# Substitutions at a nanobody interface with a Methanobrevibacter protein

Target, a nucleotidyltransferase substrate binding protein like protein from Methanobrevibacter: MEKTLAEEEKLNIYPITKSYELFSHSLIFYDQLEKRIENNPNSKDNEILANVGKSAVIGGFKLFFDQLITIMRKYIEYEDGRDECATYKCFFRTAGEKGLIDDFYKWMEFYRARDSVSEAPYSDEAVNNICLIAKEFDIYAKKIIAVLEEKILEM

Starting binder, a 125-residue nanobody: QVQLVESGGGVVQTGDSLMLSCTVSGHIFIYFLLGWFRQTPRKQREFVAAIGWSSGKAIYGNSVKGRFTVSRDNAKNMVYLRMNSLKPEDTAVYFCAVRPNIRPGYTKAEEYDYWGQGTQVTVSS

This is the structural model for those sequences.
């Protein structure tokens, strides 16, 4: 069936490059802070910087995750005409069937971490857990970016 | 803020192989499409090949399919065009070009935002 230029324009994945860049920079910055803290663990200034770094990672993770889900949904809608999924379980199963992801269980874990960002107040343990999951998410984000690129080029 | 420099052009004989390089520098996003185009005295730039930076997925023009191979080295910020079984018809100025996004319509030169200066390839009898 024929697809319009407007539908092809919807599959432009350029918007997520900006949010990924910001997310990636937050992870690099936080890794540098962790090394600085290890060298001077009792510094009050380092404690303040660590909290700022964690906030940057959480914010970058949330923004990028949400935009990545949006692009994945647009791809599924381009292929199928519309997305019928009301839950993230349904969505990630569909994404797996489309070859967008290869680990449903990990993507549910990433979703739960992203969802927890919307809940306040944060414990220190919750903040640290979100940051650990965000670091792992970077690996999977790179994979999905490459998969999306390949699928768009095949059209 | 993307800069492209082609290298590797020269004069070769029919049947020879040649590899062109494109060095990509400046502010680079992980999402971009690099295309190779060529221009002959016929005046319009012809699509040769394209490669997605993230996936390494390659697409080829019909006139070069099976003879040319495009590849990239992310660590070196380089893209290569290996040209085998060269013909006099392949004589042209070869350009690399980049667009910072991926969408359908990748064979049109006007869709690319950044261009190199070009490198001459001459295939003699």

The site is mostly helical, combining acidic target residues such as Glu21, Glu149 and Glu150 with hydrophobic Ile13, Ile145, Ile152 and Leu153. The nanobody meets it with all three binding loops: CDR1, CDR2 and CDR3.

Numbering runs sequentially along each chain, without an antibody scheme, and every substitution is in the binder. All structures and binding effects here are computed rather than measured.

## Mutant 1: Arg103Phe

Problem: Consider Arg103Phe in CDR3. Does it raise, lower or preserve predicted binding?

Solution: It lowers predicted binding. Arginine rests against target Asn12, whereas the phenylalanine mutant cannot be placed reliably. An aromatic ring may suit this polar neighbourhood poorly. The starting design remains the running best.

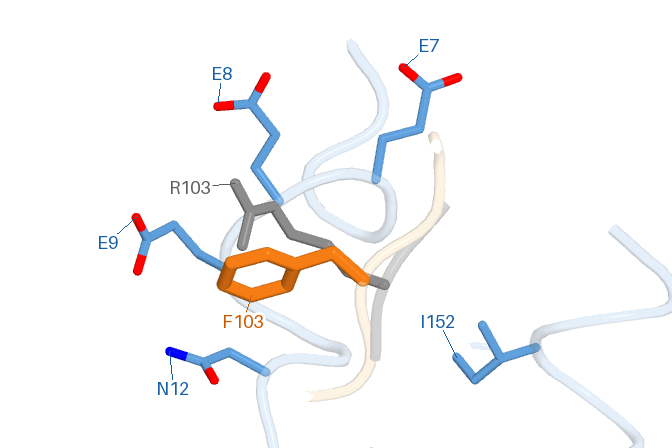
Arg103Phe near target Glu8, Asn12 and Ile152, with the old side chain gray, the new one orange and target residues blue. These views use one predicted model apiece and draw its polar contacts as dashes; the description keeps to bonds found in a majority of the models.

## Mutant 2: Ile102Val

Problem: Does Ile102Val in CDR3 give better predicted affinity than the running best has?

Solution: No, predicted affinity is about equal. The shorter valine keeps isoleucine's contacts with target Ile13, Glu149 and Leu153 but loses Ile152, suggesting that this contact is dispensable. The substitution is not kept.

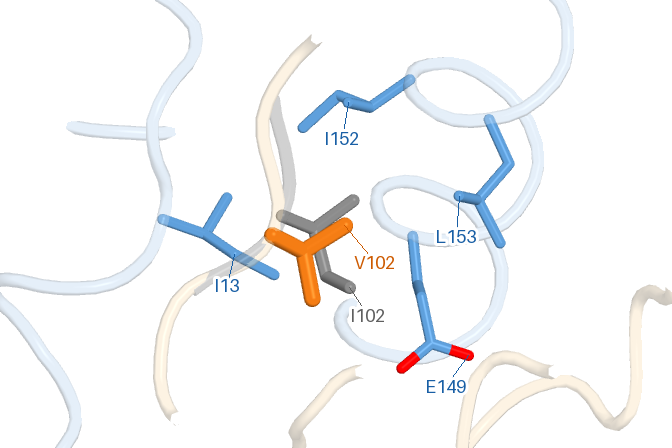
Ile102Val with target Ile13, Glu149, Ile152 and Leu153.

## Mutant 3: Phe32Gln

Problem: Is Phe32Gln in CDR1 expected to harm binding?

Solution: Yes, it is predicted to be harmful and is dropped. Both side chains only graze target Glu149, so the contacts do not explain the loss. Phenylalanine may help support the loop's shape.

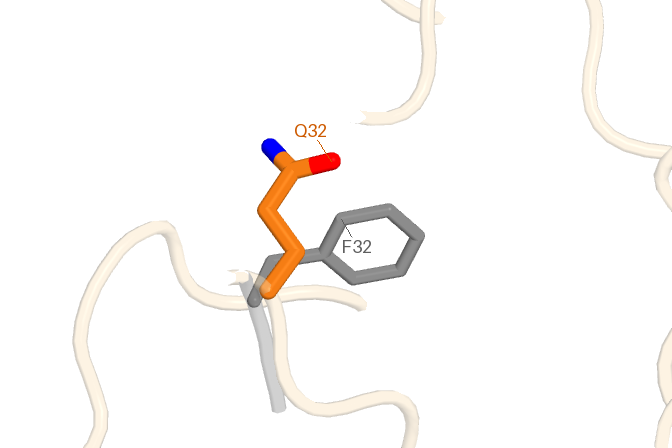
Phe32Gln, with no target residue close enough to be drawn.

## Mutant 4: Ile59His

Problem: Is Ile59His in CDR2 bad news for modelled binding?

Solution: Yes, modelled binding suffers greatly. Isoleucine just brushes target Leu153, yet histidine leaves the complex uncertain. A polar ring may fit badly at this hydrophobic edge. Ile59 stays.

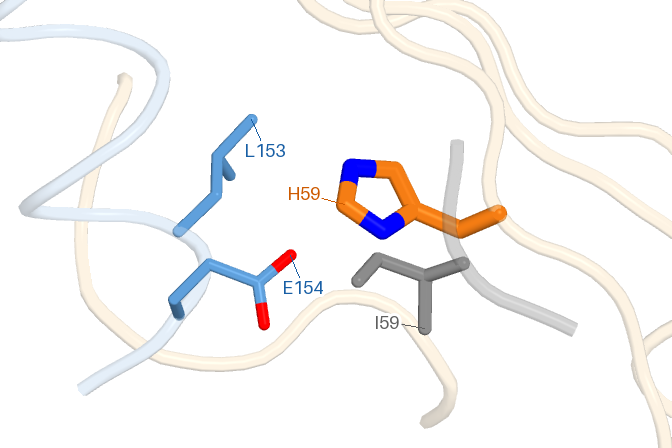
Ile59His beside target Leu153 and Glu154.

## Mutant 5: Phe29Tyr/Ser54Lys

Problem: What is the impact of Phe29Tyr/Ser54Lys, in CDR1 and CDR2, on computed binding strength?

Solution: Computed strength decreases sharply. Beforehand, Phe29 touches target Glu21, while Ser54 meets target Ala146 and makes a backbone hydrogen bond to Glu149. The mutant has no dependable placement. Lysine may crowd the helix, or tyrosine's hydroxyl may be unwelcome, but the effects cannot be separated. Neither is kept.

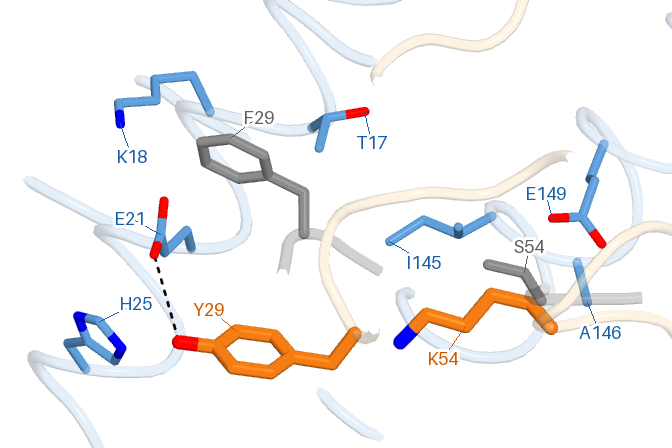
Phe29Tyr/Ser54Lys with target Thr17, Glu21, Ala146 and Glu149.

## Mutant 6: Ser55Thr

Problem: Could Ser55Thr in CDR2 give a tighter predicted hold on the target?

Solution: No, the predicted hold is far looser. Serine nestles against target Ala146, Glu149 and Glu150, hydrogen-bonding to Glu149 through both backbone and side chain. With threonine, no convincing complex emerges. The hydroxyl survives, so the added methyl plausibly disrupts a close fit. Ser55 stays.

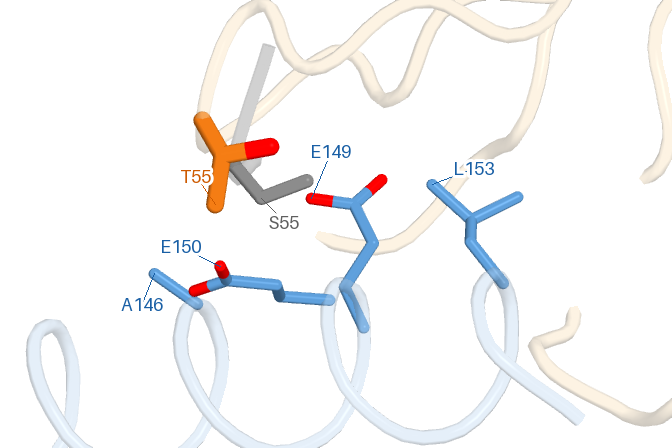
Ser55Thr with target Ala146, Glu149, Glu150 and Leu153.

## Mutant 7: Phe29Leu

Problem: Consider Phe29Leu in CDR1. Does predicted binding rise, fall or hold steady?

Solution: Predicted binding rises. Position 29 trades target Glu21 for Tyr20, arguably a better partner for a hydrophobic side chain, and the nanobody shifts. Binder Phe32 gains contact with target Leu148, Glu149 and Ile152. Meanwhile, binder Tyr31 leaves target Thr17 and Ile145, and binder Asn101 leaves target Tyr14. The benefit may come from this whole rearrangement. This mutant becomes the running best.

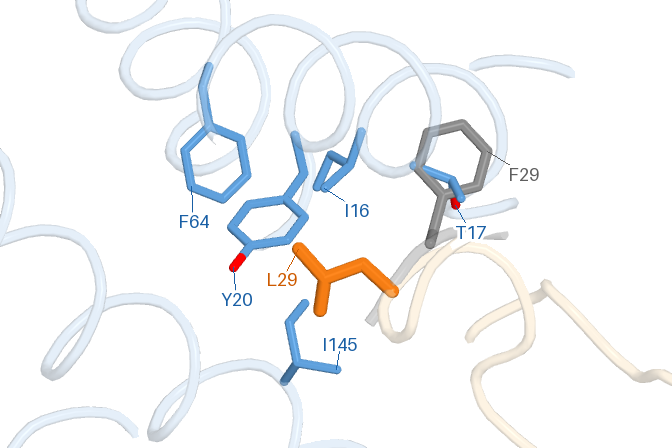
Phe29Leu, with the old binder laid onto the new pose, near target Thr17, Tyr20 and Ile145.

## Mutant 8: Ser55Thr

Problem: With Leu29 in place, does Ser55Thr improve on the running best's predicted affinity?

Solution: No, predicted affinity is far poorer. Serine still touches target Ala146, Glu149 and Glu150 and keeps its hydrogen bonds, while threonine again makes the placement unreliable. The shift apparently opens no room for a branched side chain, so serine is retained.

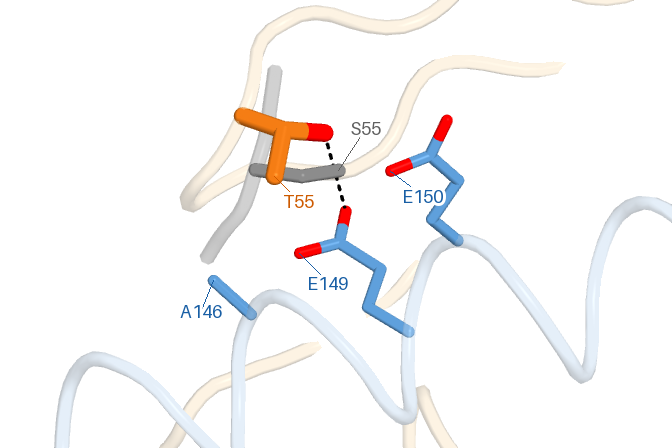
Ser55Thr beside target Ala146, Glu149 and Glu150.

## Mutant 9: Lys57Asp

Problem: Is Lys57Asp in CDR2 predicted to be harmful to binding?

Solution: Yes, the predicted harm is large. Lysine lies along target Glu150 and Leu153 and forms a salt bridge with Glu154. Aspartate yields no trustworthy arrangement, probably because it brings a short, negative side chain to an acidic patch. Lys57 stays.

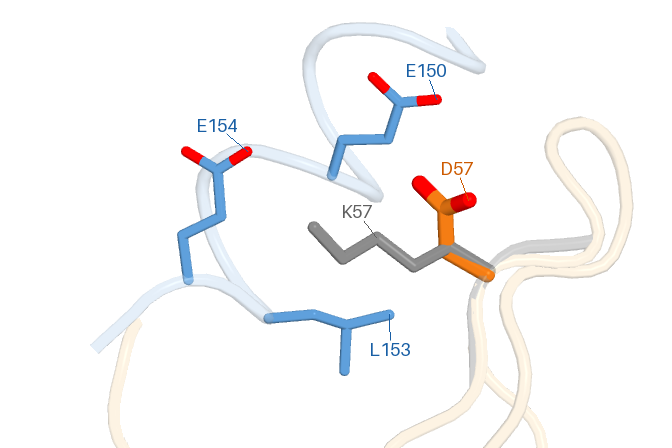
Lys57Asp, laid onto the earlier design's pose, with target Glu150, Leu153 and Glu154.

## Mutant 10: Leu33Met

Problem: Does Leu33Met in CDR1 spell trouble for modelled binding?

Solution: Yes, modelled binding suffers badly. Leucine contacts target Glu149, Ile152 and Leu153, but methionine keeps only Leu153. The nanobody moves, partly reversing the earlier rearrangement: its Tyr31 regains target Thr17 and Ile145, its Leu29 loses target Tyr20, and its Phe32 loses target Leu148 and Glu149. Branched leucine may brace this arrangement better than flexible methionine, and it is retained.

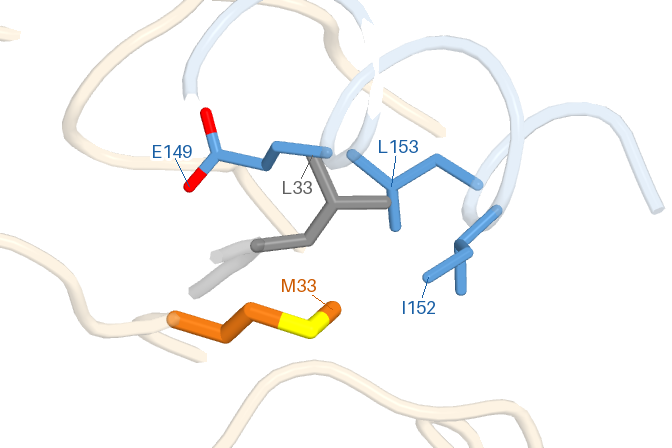
Leu33Met with target Glu149, Ile152 and Leu153.

## Mutant 11: Ala50Trp

Problem: How does Ala50Trp in CDR2 affect computed binding strength?

Solution: Computed strength drops steeply. Alanine makes only glancing contact with target Leu153, and the tryptophan mutant finds no well-defined fit. Light contact need not mean that there is space for a large ring. Ala50 stays.

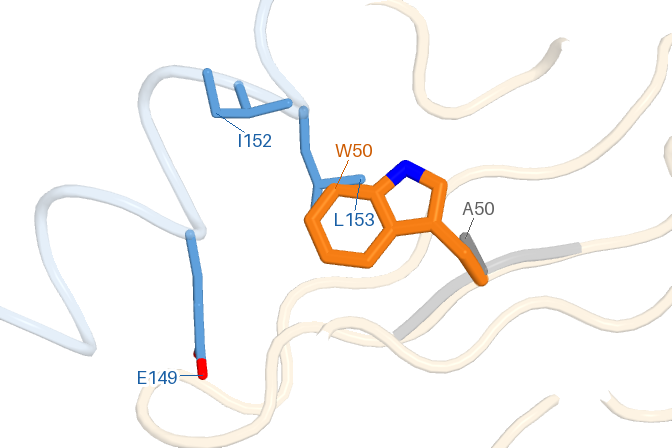
Ala50Trp, laid onto the earlier design's pose, with target Glu149, Ile152 and Leu153.

## Mutant 12: Ser54Thr

Problem: Could Ser54Thr in CDR2 tighten the predicted hold?

Solution: Yes, the predicted hold is tighter. Threonine preserves serine's contact with target Ala146 and hydrogen bonds to Glu149, and also reaches Ile145, presumably through its methyl. In CDR3, binder Ile102 and Arg103 gain target Leu11, and binder Pro104 gains target Met155, so the benefit may be partly indirect. Phe29Leu/Ser54Thr is now the running best.

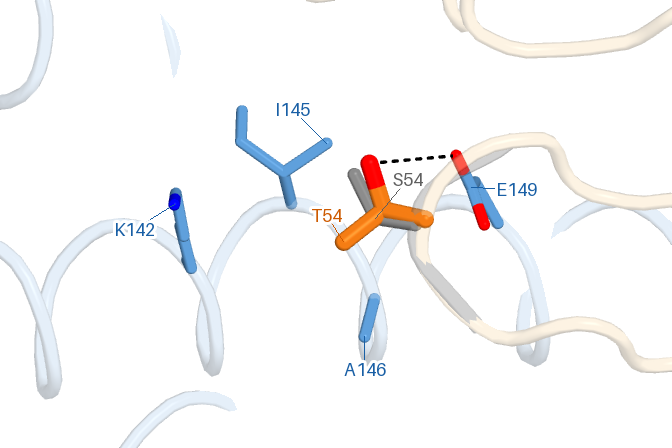
Ser54Thr with target Lys142, Ile145, Ala146 and Glu149.

## Mutant 13: Tyr31Ser/Ile102Val

Problem: Consider Tyr31Ser/Ile102Val, in CDR1 and CDR3. Does it raise, lower or preserve predicted binding?

Solution: It raises predicted binding. Tyr31 has no stable target partner, whereas Ser31 hydrogen-bonds to target Glu149. Position 102 moves its backbone-to-backbone hydrogen bond from target Leu11 to Ile13, and its packing from target Leu11 and Tyr75 to Ile13 and Glu149.

As the nanobody resettles, its His27 and Asn101 gain hydrogen bonds to target Glu21 and Asn12, respectively, and its Leu29 moves from target Tyr20 to Tyr14. Binder Ile28 and Phe32 lose target Thr17 and Ile13, respectively. The new polar contacts may explain the gain, but neither substitution is isolated in this background. Both join the running best.

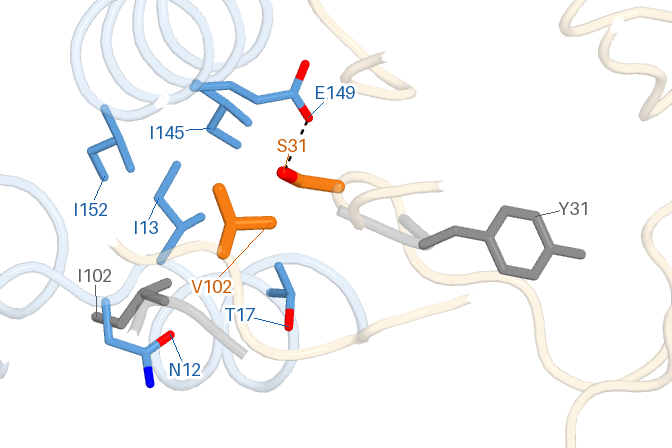
Tyr31Ser/Ile102Val, with the old binder laid onto the new pose, near target Asn12, Ile13 and Glu149.

## Mutant 14: Val102Pro/Arg103Thr

Problem: Does Val102Pro/Arg103Thr in CDR3 offer better predicted affinity than the running best?

Solution: No, predicted affinity is poorer. Proline still touches target Ile13 and Glu149 but loses the backbone bond to Ile13, consistent with its lack of an amide hydrogen. Thr103 gives up target Asn12 and only skims Ile152 and Leu153. Binder Asn101 also loses packing against target Asn12, as does binder Pro104 against target Glu8 and Leu11. Either substitution could be responsible, and both are dropped.

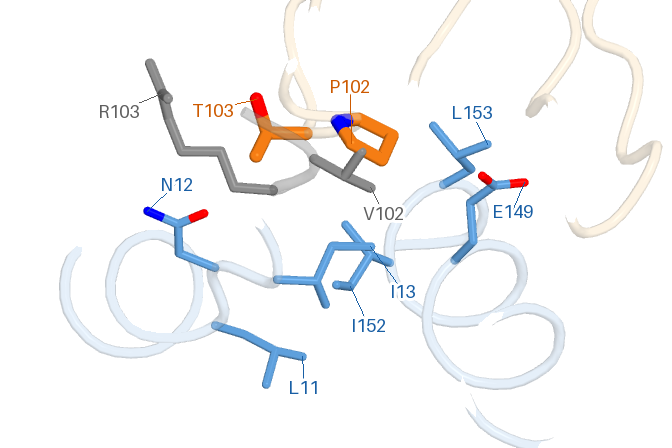
Val102Pro/Arg103Thr with target Leu11, Asn12, Ile13 and Glu149.

## Mutant 15: Thr54Ser

Problem: Is Thr54Ser, a reversion in CDR2, bad news for modelled binding?

Solution: No, modelled binding rises. Serine keeps target Ala146 and the backbone bond to Glu149, while losing Ile145 and the other hydrogen bond to Glu149. These losses do not explain the gain. Since threonine is favored before Tyr31Ser/Ile102Val and serine afterwards, the preference probably depends on how the nanobody sits. This mutant becomes the running best.

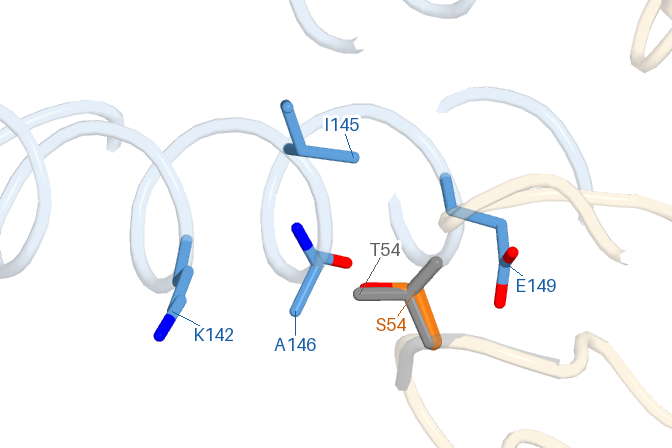
Thr54Ser with target Lys142, Ile145, Ala146 and Glu149.

## Mutant 16: Gly52Phe

Problem: Could Gly52Phe in CDR2 give a firmer predicted grip?

Solution: No, the predicted grip is much looser. Glycine sits at the fringe of target Glu149 and Leu153, and phenylalanine leaves the binding geometry unresolved. The ring may crowd the helix or distort the loop. Gly52 stays.

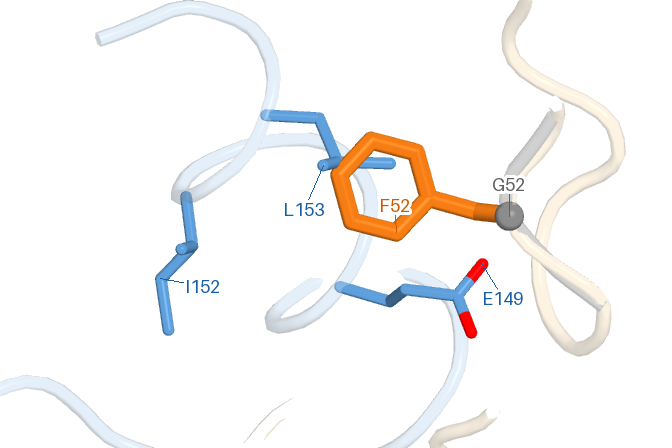
Gly52Phe, laid onto the earlier design's pose, with target Glu149, Ile152 and Leu153.

## What this target wants from a binder

The overall best is mutant 15, which differs from the start by Phe29Leu/Tyr31Ser/Ile102Val. It is predicted to bind far better than the starting design, with a confidently modelled interface.

Final sequence: QVQLVESGGGVVQTGDSLMLSCTVSGHILISFLLGWFRQTPRKQREFVAAIGWSSGKAIYGNSVKGRFTVSRDNAKNMVYLRMNSLKPEDTAVYFCAVRPNVRPGYTKAEEYDYWGQGTQVTVSS

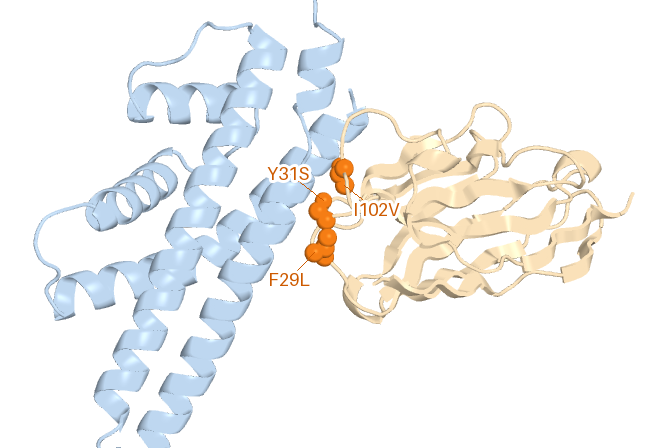
The final complex, with the target pale blue, the binder pale orange and the Phe29Leu/Tyr31Ser/Ile102Val side chains as orange spheres.

The predictions favor hydrogen bonds around target Glu149, supplied by binder Ser31, the Ser55 side chain and the backbone of positions 53 to 55. Serine is preferred over threonine at 55, while the choice at 54 depends on context. Nearby, they favor aliphatic binder Leu33 and Ile59 against target Leu153, and positive binder Lys57 beside target Glu150 and Glu154.

Toward the target's N-terminus, the favored design sets its Leu29 against target Tyr14 and bonds its His27 to target Glu21. In CDR3, Val102 pairs its backbone with target Ile13, while polar binder Asn101 and Arg103 meet target Asn12.

The predictions argue against bulky rings at binder positions 50 and 52, negative charge at 57, methionine at 33, polar replacements at 32 and 59, and phenylalanine at 103. Phe29Tyr/Ser54Lys and Val102Pro/Arg103Thr are disfavored as pairs. Overall, they favor compact side chains that leave the hydrogen-bonding backbones free to approach the target.